# Reading a nanobody interface: what a DUF2147 domain favors in its binder

The target is a DUF2147 domain-containing protein from Flavobacterium; the sequence shown may be one domain of it. DUF stands for "domain of unknown function".

Target sequence: MNAKKIIISLGAVALMSFQTAAYDPNTLIGNWKGEGEPGISVEFYLAADGAYYGKLNDKTDKNYGKIVFKKIIYNPKEKNFSGTLIPADKDITLSVTVSFENNSRIKVIAKKFLITRVVYFSKTK

The site studied here mixes strands and loops. Its strands offer mostly greasy side chains, among them Leu56, Val68, Phe69, Leu85, Ile115, Val119 and Phe121, with the charged Arg117 in their midst. The loops add Pro38, Ile40, Pro87, Ile92 and Leu114, plus the charged or polar Asp61, Asn63, Asp89 and Lys90.

The binder is a nanobody, a single antibody domain that recognises its target mainly through three loops, CDR1 to CDR3. Residues are numbered sequentially along each chain.

Starting binder sequence: QVQLVESGGGLVQAGGSLRLSCAASGFTIRNYLPAWYRQAPGKEREWVAAISSDGRSTRYADSVKGRFTISRDNAKNTVYLQMNSLKPEDTAVYYCNVIDDSNIFALEDYWGQGTQVTVSA

Structure prediction before any mutation:
């Protein structure tokens, strides 16, 4: 009896602590650099429509300033973001999921039919 | 130097079959994700079929499921579209497309010139 009660109490405390440590979705706002070669630089911002958008943010990139993440919306239940990736200068739309690994690292999963790519970004200053 | 050439189009009666080929040159098609598209006169280009790089997964538009089969032959550097039970509404120019998805933020793709398929009633 008491052992089951203690386990339930510890489980409840652990769940409450985990949930209160959830990442603020506005942590996405700012500059991020892809961890691959060549690293892609993206700036995320929150637009007036309540969605996040990401633009290419390397002035040496021919695609500088193009918005490639569109209508990125936070899902509180899933604790991630979902929306659209439109590669620069292409008529191709991928679905995208963004999740925090920590406050300075995100995981981006992009999908279209048989394309599945996972890309990590690190926050920059 | 990268080139995709479609062939195998033509005139066929409804209920008939055609096999389209897409031959790649200047690159190895194994490293790319091939797809077929089509465009009927006055309509937007629409996706038809796609096959994974390992050939184990395929996807089809609802309008062609059960009638069309995409395949690849990496030894011949070629992608195929087998079209069975053809209907007049399948009349279109068919395009081969391949995608290099190594950078999903600035995808590179290549298109063939297209091959005409005409299905008579």
């Amino acid at each position: 009896m008491n052992a089951k009660k203690i386990i339930i109490s510890l489980g409840a405390v652990a769940l409450m602590s985990f949930q209160t440590a959830a990442y603020d979705p506005n942590t996405l706002i700012g500059n991020w650099k892809g961890e691959g070669e060549p690293g892609i630089s993206v700036e995320f911002y929150l637009a007036a429509d309540g969605a996040y958008y990401g633009k290419l943010n390397d002035k040496t990139d021919k695609n500088y300033g193009k918005i490639v993440f569109k209508k990125i919306i936070y899902n509180p239940k899933e604790k991630n973001f979902s929306g659209t990736l439109i590669p620069a200068d292409k008529d191709i739309t991928l679905s995208v999921t963004v999740s925090f690994e920590n406050n300075s690292r995100i995981k981006v999963i992009a999908k279209k039919f048989l394309i599945t790519r996972v890309v990590y970004f690190s926050k920059t200053k | 130097q990268v080139q995709l050439v479609e062939s195998g189009g033509g005139l066929v009666q409804a209920g008939g079959s055609l096999r389209l080929s897409c031959a790649a040159s200047g690159f190895t098609i194994r490293n790319y994700l091939p797809a077929w598209y089509r465009q009927a006169p006055g309509k937007e280009r629409e996706w038809v079929a796609a096959i994974s790089s390992d050939g184990r997964s395929t996807r089809y538009a609802d309008s062609v499921k059960g009638r069309f089969t995409i395949s690849r032959d990496n030894a011949k550097n070629t992608v195929y579209l087998q079209m069975n039970s053809l209907k007049p509404e399948d009349t279109a120019v068919y395009y081969c497309n391949v995608i290099d998805d190594s950078n999903i933020f600035a995808l590179e793709d290549y298109w063939g010139q297209g091959t005409q398929v005409t299905v008579s009633a």

In the starting model, CDR3 lies along the strands and nearby loops, while CDR1 and CDR2 meet Leu114 and Ile115. Every structure and every binding outcome below is computed, not measured. Each variant is compared with the working design, meaning the best one so far.

## 1. E108F with D109S

Both substitutions fall near the end of CDR3. In the starting design, binder Glu108 only grazes target Lys90, while binder Asp109 rests against Lys90 and forms a salt bridge with it. E108F with D109S: good idea or bad idea for binding?

Prediction: Bad idea; binding drops. The model settles on no trustworthy pose, so the new contacts cannot be read. Serine is small and uncharged, leaving little to hold Lys90, which may contribute. The two changes came together, so neither can be blamed alone. The starting design remains the working design.

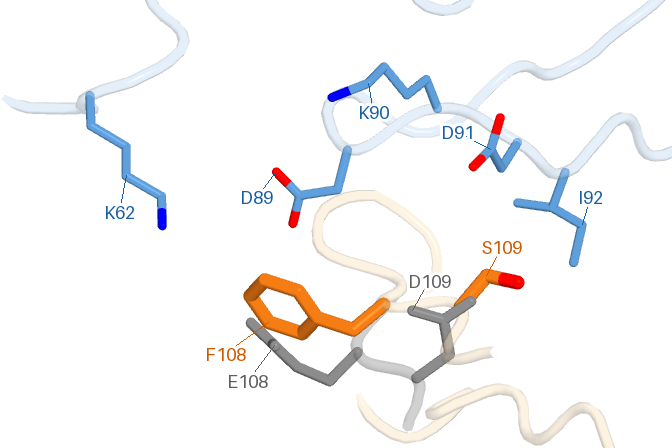
Close-up of E108F and D109S, with the old side chains in gray, the new ones in orange and target residues including Lys90, Asp89 and Ile92 in blue. The close-ups each come from a single predicted structure, whose polar contacts are dashed; the text follows the consensus of the predictions, so the two can differ.

## 2. L107F

Binder Leu107, in CDR3, sits against target Pro87 and Ile92, and its backbone hydrogen-bonds to Lys90. How does L107F alter the way the binder recognises the target?

Prediction: Recognition worsens. No dependable placement emerges for Phe107, so its contacts stay unknown. Phenylalanine is greasy too, so the likely problem is size or shape: a bulky ring may not fit where leucine does. The working design is unchanged.

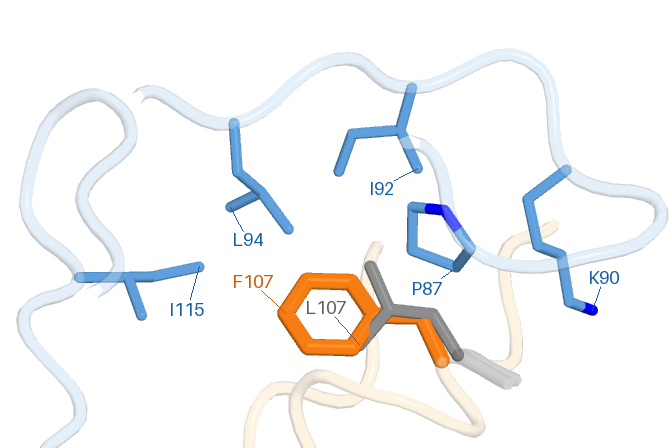
Close-up of L107F beside target residues Pro87, Lys90, Ile92, Leu94 and Ile115.

## 3. Y32K

Binder Tyr32 belongs to CDR1 and has no lasting contact with the target. The substitution replaces an aromatic side chain with a positively charged one. Is Y32K deleterious to binding of the target?

Prediction: No; it is advantageous. Lys32 makes no lasting contact either, so the contacts do not explain the gain. Y32K is carried forward, and the working design now has Lys32.

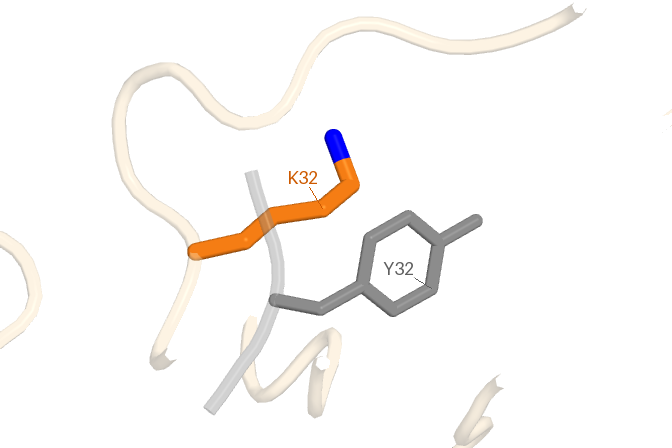
Close-up of Y32K, where no target residue is close enough to be drawn.

## 4. S53N

Binder Ser53, in CDR2, has no stable partner on the target. Asparagine is also polar but slightly larger. Is it correct to say that the S53N variant outperforms the working design in binding the target?

Prediction: Incorrect; performance is on par. Asn53 just reaches target Arg117, while framework Trp47 loses its packing against Phe113. A faint new touch and a lost one may roughly cancel, though that is only an inference. Ser53 stays.

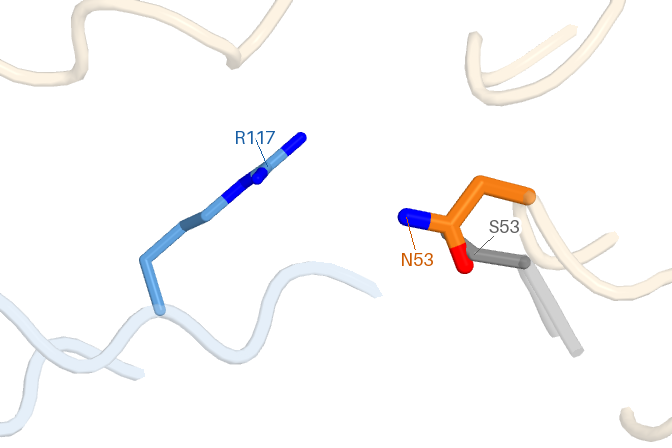
Close-up of S53N beside target residue Arg117.

## 5. S102G with L107Y

Both positions are in CDR3. Binder Ser102 lightly touches target Arg117; binder Leu107 packs against Pro87 and Ile92, with its backbone hydrogen-bonded to Lys90. I would appreciate it if you could let me know whether S102G together with L107Y tends to improve or spoil binding to the target.

Prediction: It tends to spoil it, and by a large margin. The interface cannot be modelled with confidence. A large, partly polar tyrosine may suit the leucine's greasy surroundings poorly, but glycine arrived at the same time, so the loss cannot be divided between them. Neither substitution is kept.

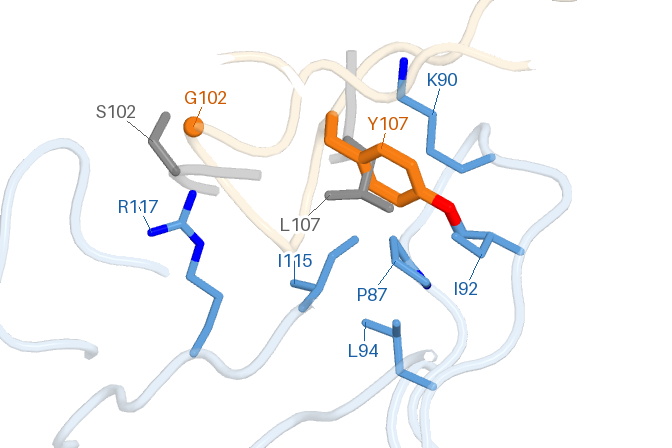
Close-up of S102G and L107Y, with target residues including Pro87, Lys90, Ile92 and Arg117.

## 6. L33I

Binder Leu33, in CDR1, packs against target Leu114 and Ile115. Isoleucine has the same atoms in a differently branched arrangement. L33I: good idea or bad idea for binding?

Prediction: Neither, really. Binding holds steady. Ile33 keeps both partners, as might be expected when one greasy side chain replaces another of equal size. The working design retains Leu33.

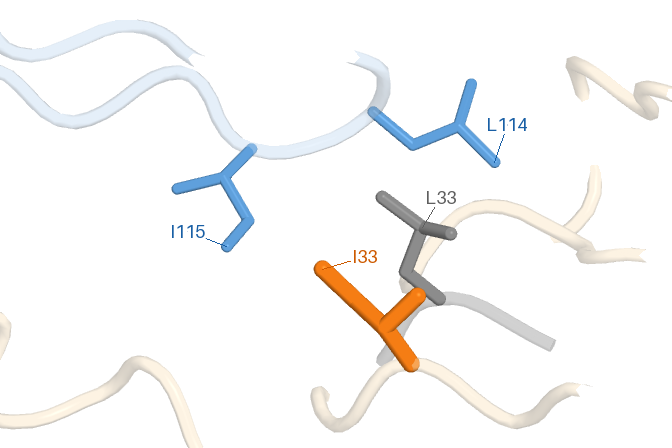
Close-up of L33I beside target residues Leu114 and Ile115.

## 7. L33Y with I99L

Here CDR1 and CDR3 change together. Binder Leu33 packs against target Leu114 and Ile115, and binder Ile99 lightly touches Ile115. How does the pair L33Y and I99L alter the way the binder recognises the target?

Prediction: Recognition is unchanged. Tyr33 keeps both of leucine's partners and Leu99 sits more firmly on Ile115, but Phe105 elsewhere in CDR3 loses its packing on Val119. This patch seems to accept either an aliphatic or an aromatic side chain at position 33, although the paired change could hide opposing effects. The working design stands.

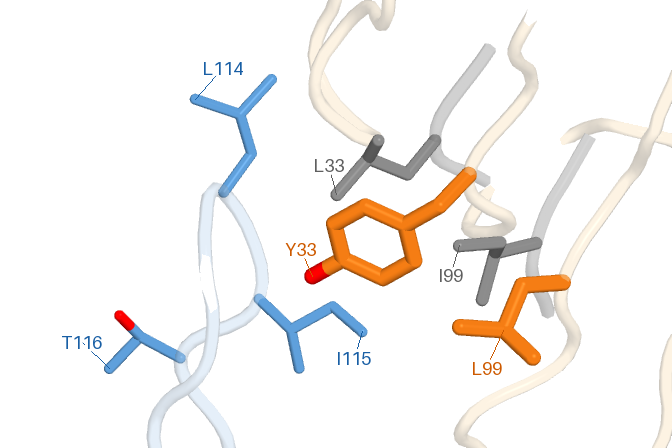
Close-up of L33Y and I99L beside target residues Leu114, Ile115 and Thr116.

## 8. A50L with F105Y

Binder Ala50, in CDR2, lightly touches target Leu114. Binder Phe105, in CDR3, packs among Ile40, Phe69, Leu85, Val119 and Phe121, and its backbone hydrogen-bonds to the backbone of Ala88. Is the combination of A50L and F105Y deleterious to binding of the target?

Prediction: Yes, deleterious. The variant gives no reliable picture of its contacts. Tyrosine brings a polar hydroxyl into greasy surroundings, a plausible cost, but the enlarged residue 50 may matter as well. Neither change is adopted.

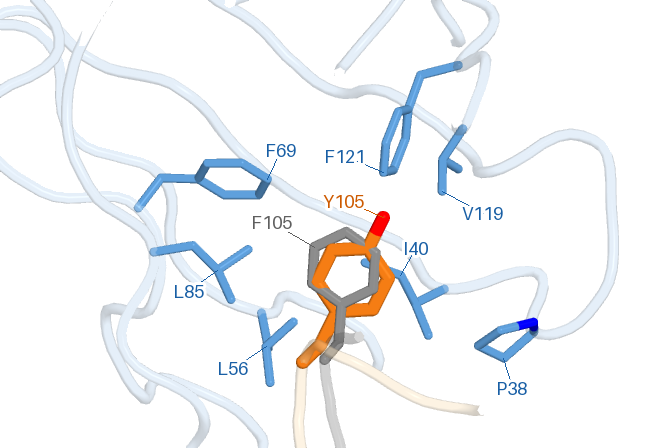
Close-up of F105Y, with target residues including Ile40, Phe69, Leu85, Val119 and Phe121.

## 9. L107Q

Binder Leu107 returns, this time alone. It packs on target Pro87 and Ile92 and uses its backbone to hydrogen-bond to Lys90. Is it correct to say that the L107Q variant outperforms the working design in binding the target?

Prediction: Incorrect; it underperforms by a wide margin. The new contacts cannot be resolved. Glutamine is similar in length but polar, so the likely loss is greasy packing against Pro87 and Ile92. Leu107 is retained.

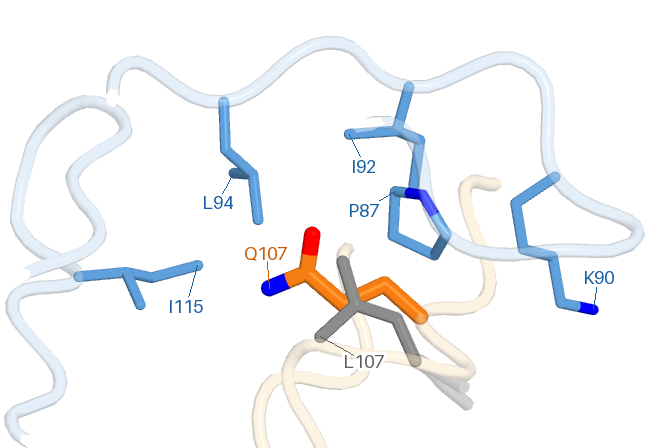
Close-up of L107Q beside target residues Pro87, Lys90, Ile92, Leu94 and Ile115.

## 10. F105A

Binder Phe105 is cut back to a single methyl group. The phenylalanine packs among target Ile40, Phe69, Leu85, Val119 and Phe121, with a backbone-to-backbone hydrogen bond to Ala88. I would appreciate it if you could let me know whether the F105A substitution tends to improve or spoil binding to the target.

Prediction: It tends to spoil it badly. The complex no longer models with any certainty. Alanine is greasy but far too small to replace the ring's contacts, which probably explains the loss. Phe105 stays in the working design.

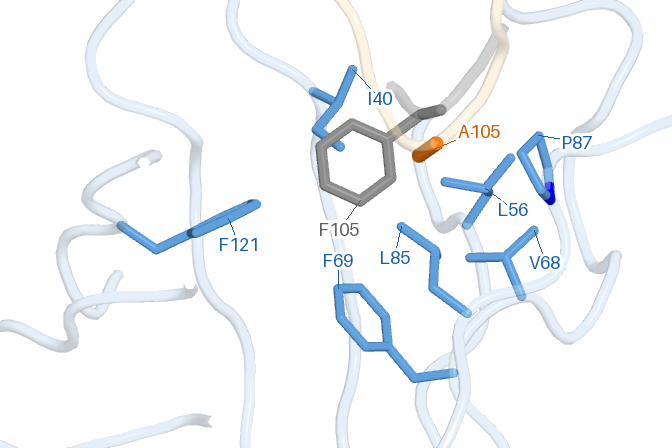
Close-up of F105A, with target residues including Ile40, Val68, Phe69, Leu85 and Phe121.

## 11. E108R

Binder Glu108, in CDR3, lightly touches target Lys90. The substitution reverses its charge, from negative to positive. E108R: good idea or bad idea for binding?

Prediction: Neither, really. Binding holds steady. Arg108 touches Lys90 just as lightly. With so slight a contact, the sign of the charge apparently counts for little. Glu108 remains.

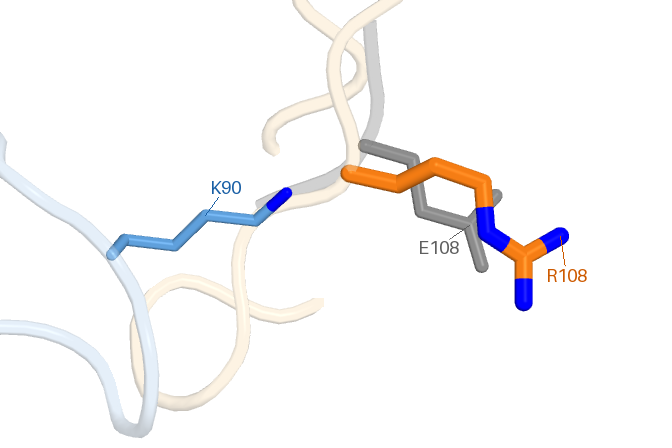
Close-up of E108R beside target residue Lys90.

## 12. L107S

Binder Leu107, packed on target Pro87 and Ile92 with its backbone bonded to Lys90, now gives way to a small polar residue. How does L107S alter the way the binder recognises the target?

Prediction: Recognition worsens greatly. No pose is secure enough to show what Ser107 meets. Serine is both smaller and more polar than leucine, so it probably cannot supply the greasy packing. The working design does not change.

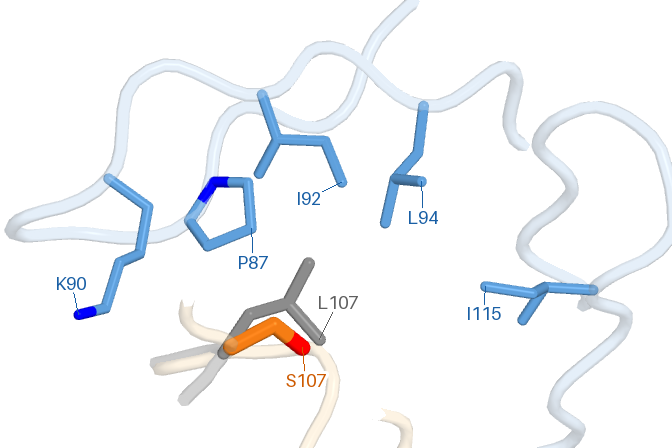
Close-up of L107S beside target residues Pro87, Lys90, Ile92, Leu94 and Ile115.

## 13. S53Y with I104E

Binder Ser53, in CDR2, has no lasting target contact. Binder Ile104, in CDR3, packs on target Leu85 and Arg117. Is the combination of S53Y and I104E deleterious to binding of the target?

Prediction: Yes, strongly deleterious. The modelled arrangement is too uncertain to interpret. Glutamate could in principle attract Arg117, but it also sets a charge beside greasy Leu85, which may cost more. S53Y came along with it, so the cause remains open. Both substitutions are dropped.

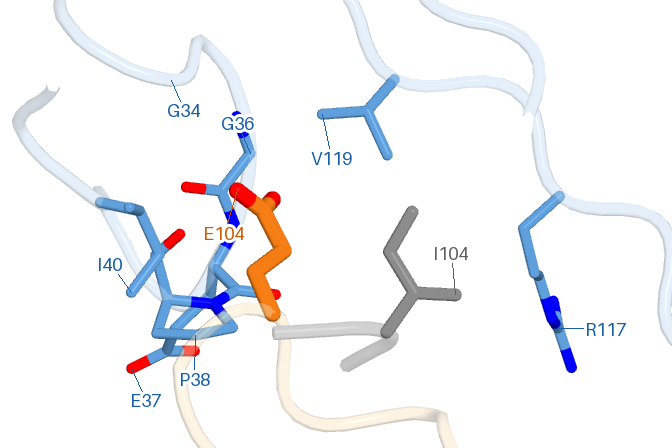
Close-up of I104E, with the variant laid onto the earlier design's pose and target residues including Pro38, Ile40, Arg117 and Val119.

## 14. S52W with A106Y

Binder Ser52, in CDR2, packs on target Leu114. Binder Ala106, in CDR3, brushes Pro87 and Ala88. Both small residues become large aromatic ones. Is it correct to say that the variant with S52W and A106Y outperforms the working design in binding the target?

Prediction: Correct; it outperforms the working design. Trp52 stays on Leu114, where Trp47 and Ala50 now pack too. Tyr106 packs on Ile40 and Ala88 and hydrogen-bonds with Asp61 and Asn63. Phe105 gains Val68 but loses Val119, Leu33 loses Ile115 and Arg59 loses Leu114. The added aromatic surface and new hydrogen bonds probably help, but the two substitutions cannot be credited separately. Both join Lys32 in the working design.

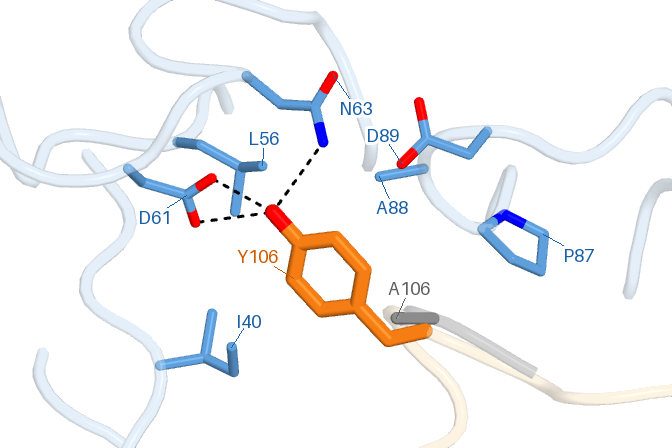
Close-up of A106Y, with target residues including Ile40, Asp61, Asn63, Ala88 and Asp89.

## 15. F105E

Binder Phe105 now packs among target Ile40, Val68, Phe69, Leu85 and Phe121, and keeps its backbone hydrogen bond to Ala88. I would appreciate it if you could let me know whether the F105E substitution tends to improve or spoil binding to the target.

Prediction: It tends to spoil it severely. Glu105 cannot be placed with confidence. Putting a negative charge among so many greasy side chains is the likely reason. The working design keeps Phe105.

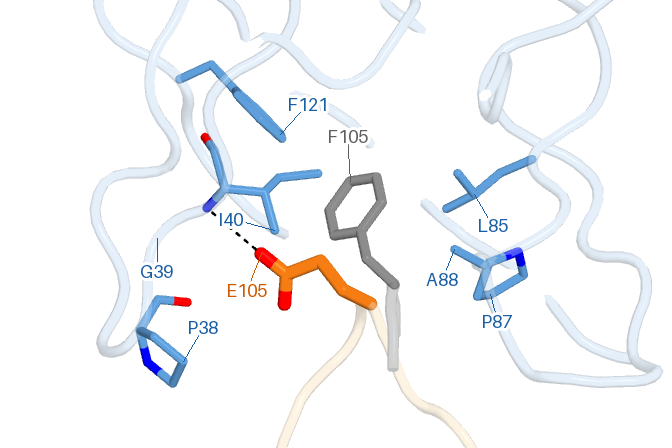
Close-up of F105E, with target residues including Ile40, Leu85, Ala88 and Phe121.

## 16. S102A with N103S

These neighbors share CDR3. Binder Ser102 lightly touches target Arg117, and binder Asn103 lightly touches Ile40. S102A with N103S: good idea or bad idea for binding?

Prediction: Bad idea; binding drops sharply. Ala102 gains a backbone hydrogen bond to Arg117, while Ser103 loses the light touch on Ile40. Those modest shifts do not account for so large a fall, and the pairing hides which residue matters more. Ser102 and Asn103 remain.

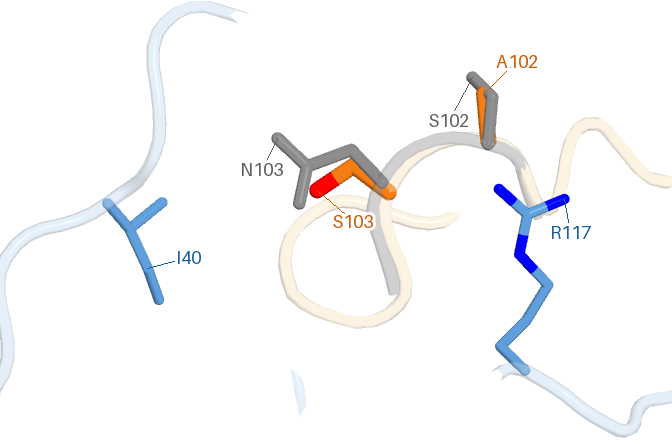
Close-up of S102A and N103S beside target residues Ile40 and Arg117.

## 17. D109F

In the current working design, binder Asp109 only skims target Lys90. The substitution exchanges its negative charge for a greasy aromatic ring. How does D109F alter the way the binder recognises the target?

Prediction: Recognition improves. Phe109 packs on Ile92. Nearby, Ile104 gains Leu94 but loses Val119, Tyr106 gains Asp89, and the backbone of Leu107 hydrogen-bonds to Lys90. Greasy contact with Ile92 probably outweighs the weak touch given up at Lys90. D109F is carried forward.

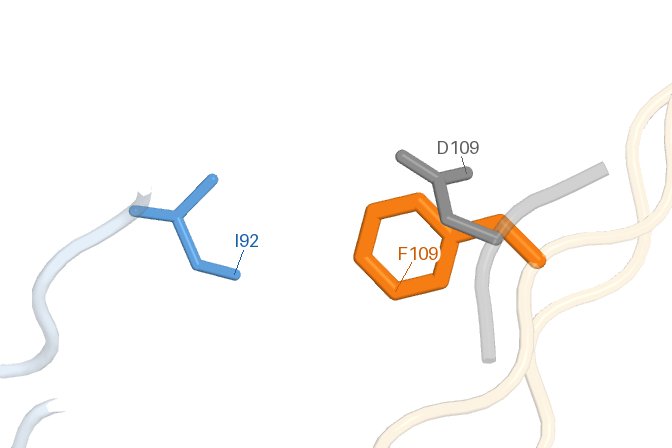
Close-up of D109F beside target residue Ile92.

## The final design

The last working design is also the best overall. It carries Y32K, S52W, A106Y and D109F, and is predicted to bind far better than the starting design.

Final binder sequence: QVQLVESGGGLVQAGGSLRLSCAASGFTIRNKLPAWYRQAPGKEREWVAAIWSDGRSTRYADSVKGRFTISRDNAKNTVYLQMNSLKPEDTAVYYCNVIDDSNIFYLEFYWGQGTQVTVSA

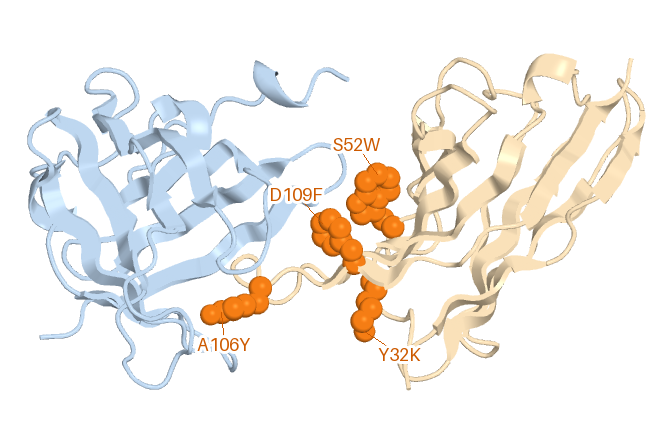
The whole final complex, with the target in pale blue, the binder in pale orange and the side chains that differ from the start as orange spheres.

## What this target wants from a binder

The predictions favor a greasy CDR3 core. Position 105 needs a full-sized, nonpolar aromatic ring among Ile40, Val68, Phe69, Leu85 and Phe121: alanine and glutamate both fail there, and tyrosine fails alongside A50L. Position 107 favors leucine, since phenylalanine, glutamine and serine each do worse alone, as does tyrosine alongside S102G. Ile104 also looks worth keeping near Leu85, though its only test was paired.

Around that core, large aromatics at 52 and 106 are favored as a pair, with Tyr106 adding hydrogen bonds to Asp61 and Asn63. At 109, phenylalanine against Ile92 is favored over aspartate, whereas serine, tested with E108F, is not. Position 33 tolerates leucine, isoleucine and, alongside I99L, tyrosine. Position 108 accepts either charge. Lysine at 32 is favored for reasons the contacts do not show.

What to avoid, by these predictions, is polarity, charge or lost bulk at 105 and 107, and disturbing Ser102 and Asn103 together.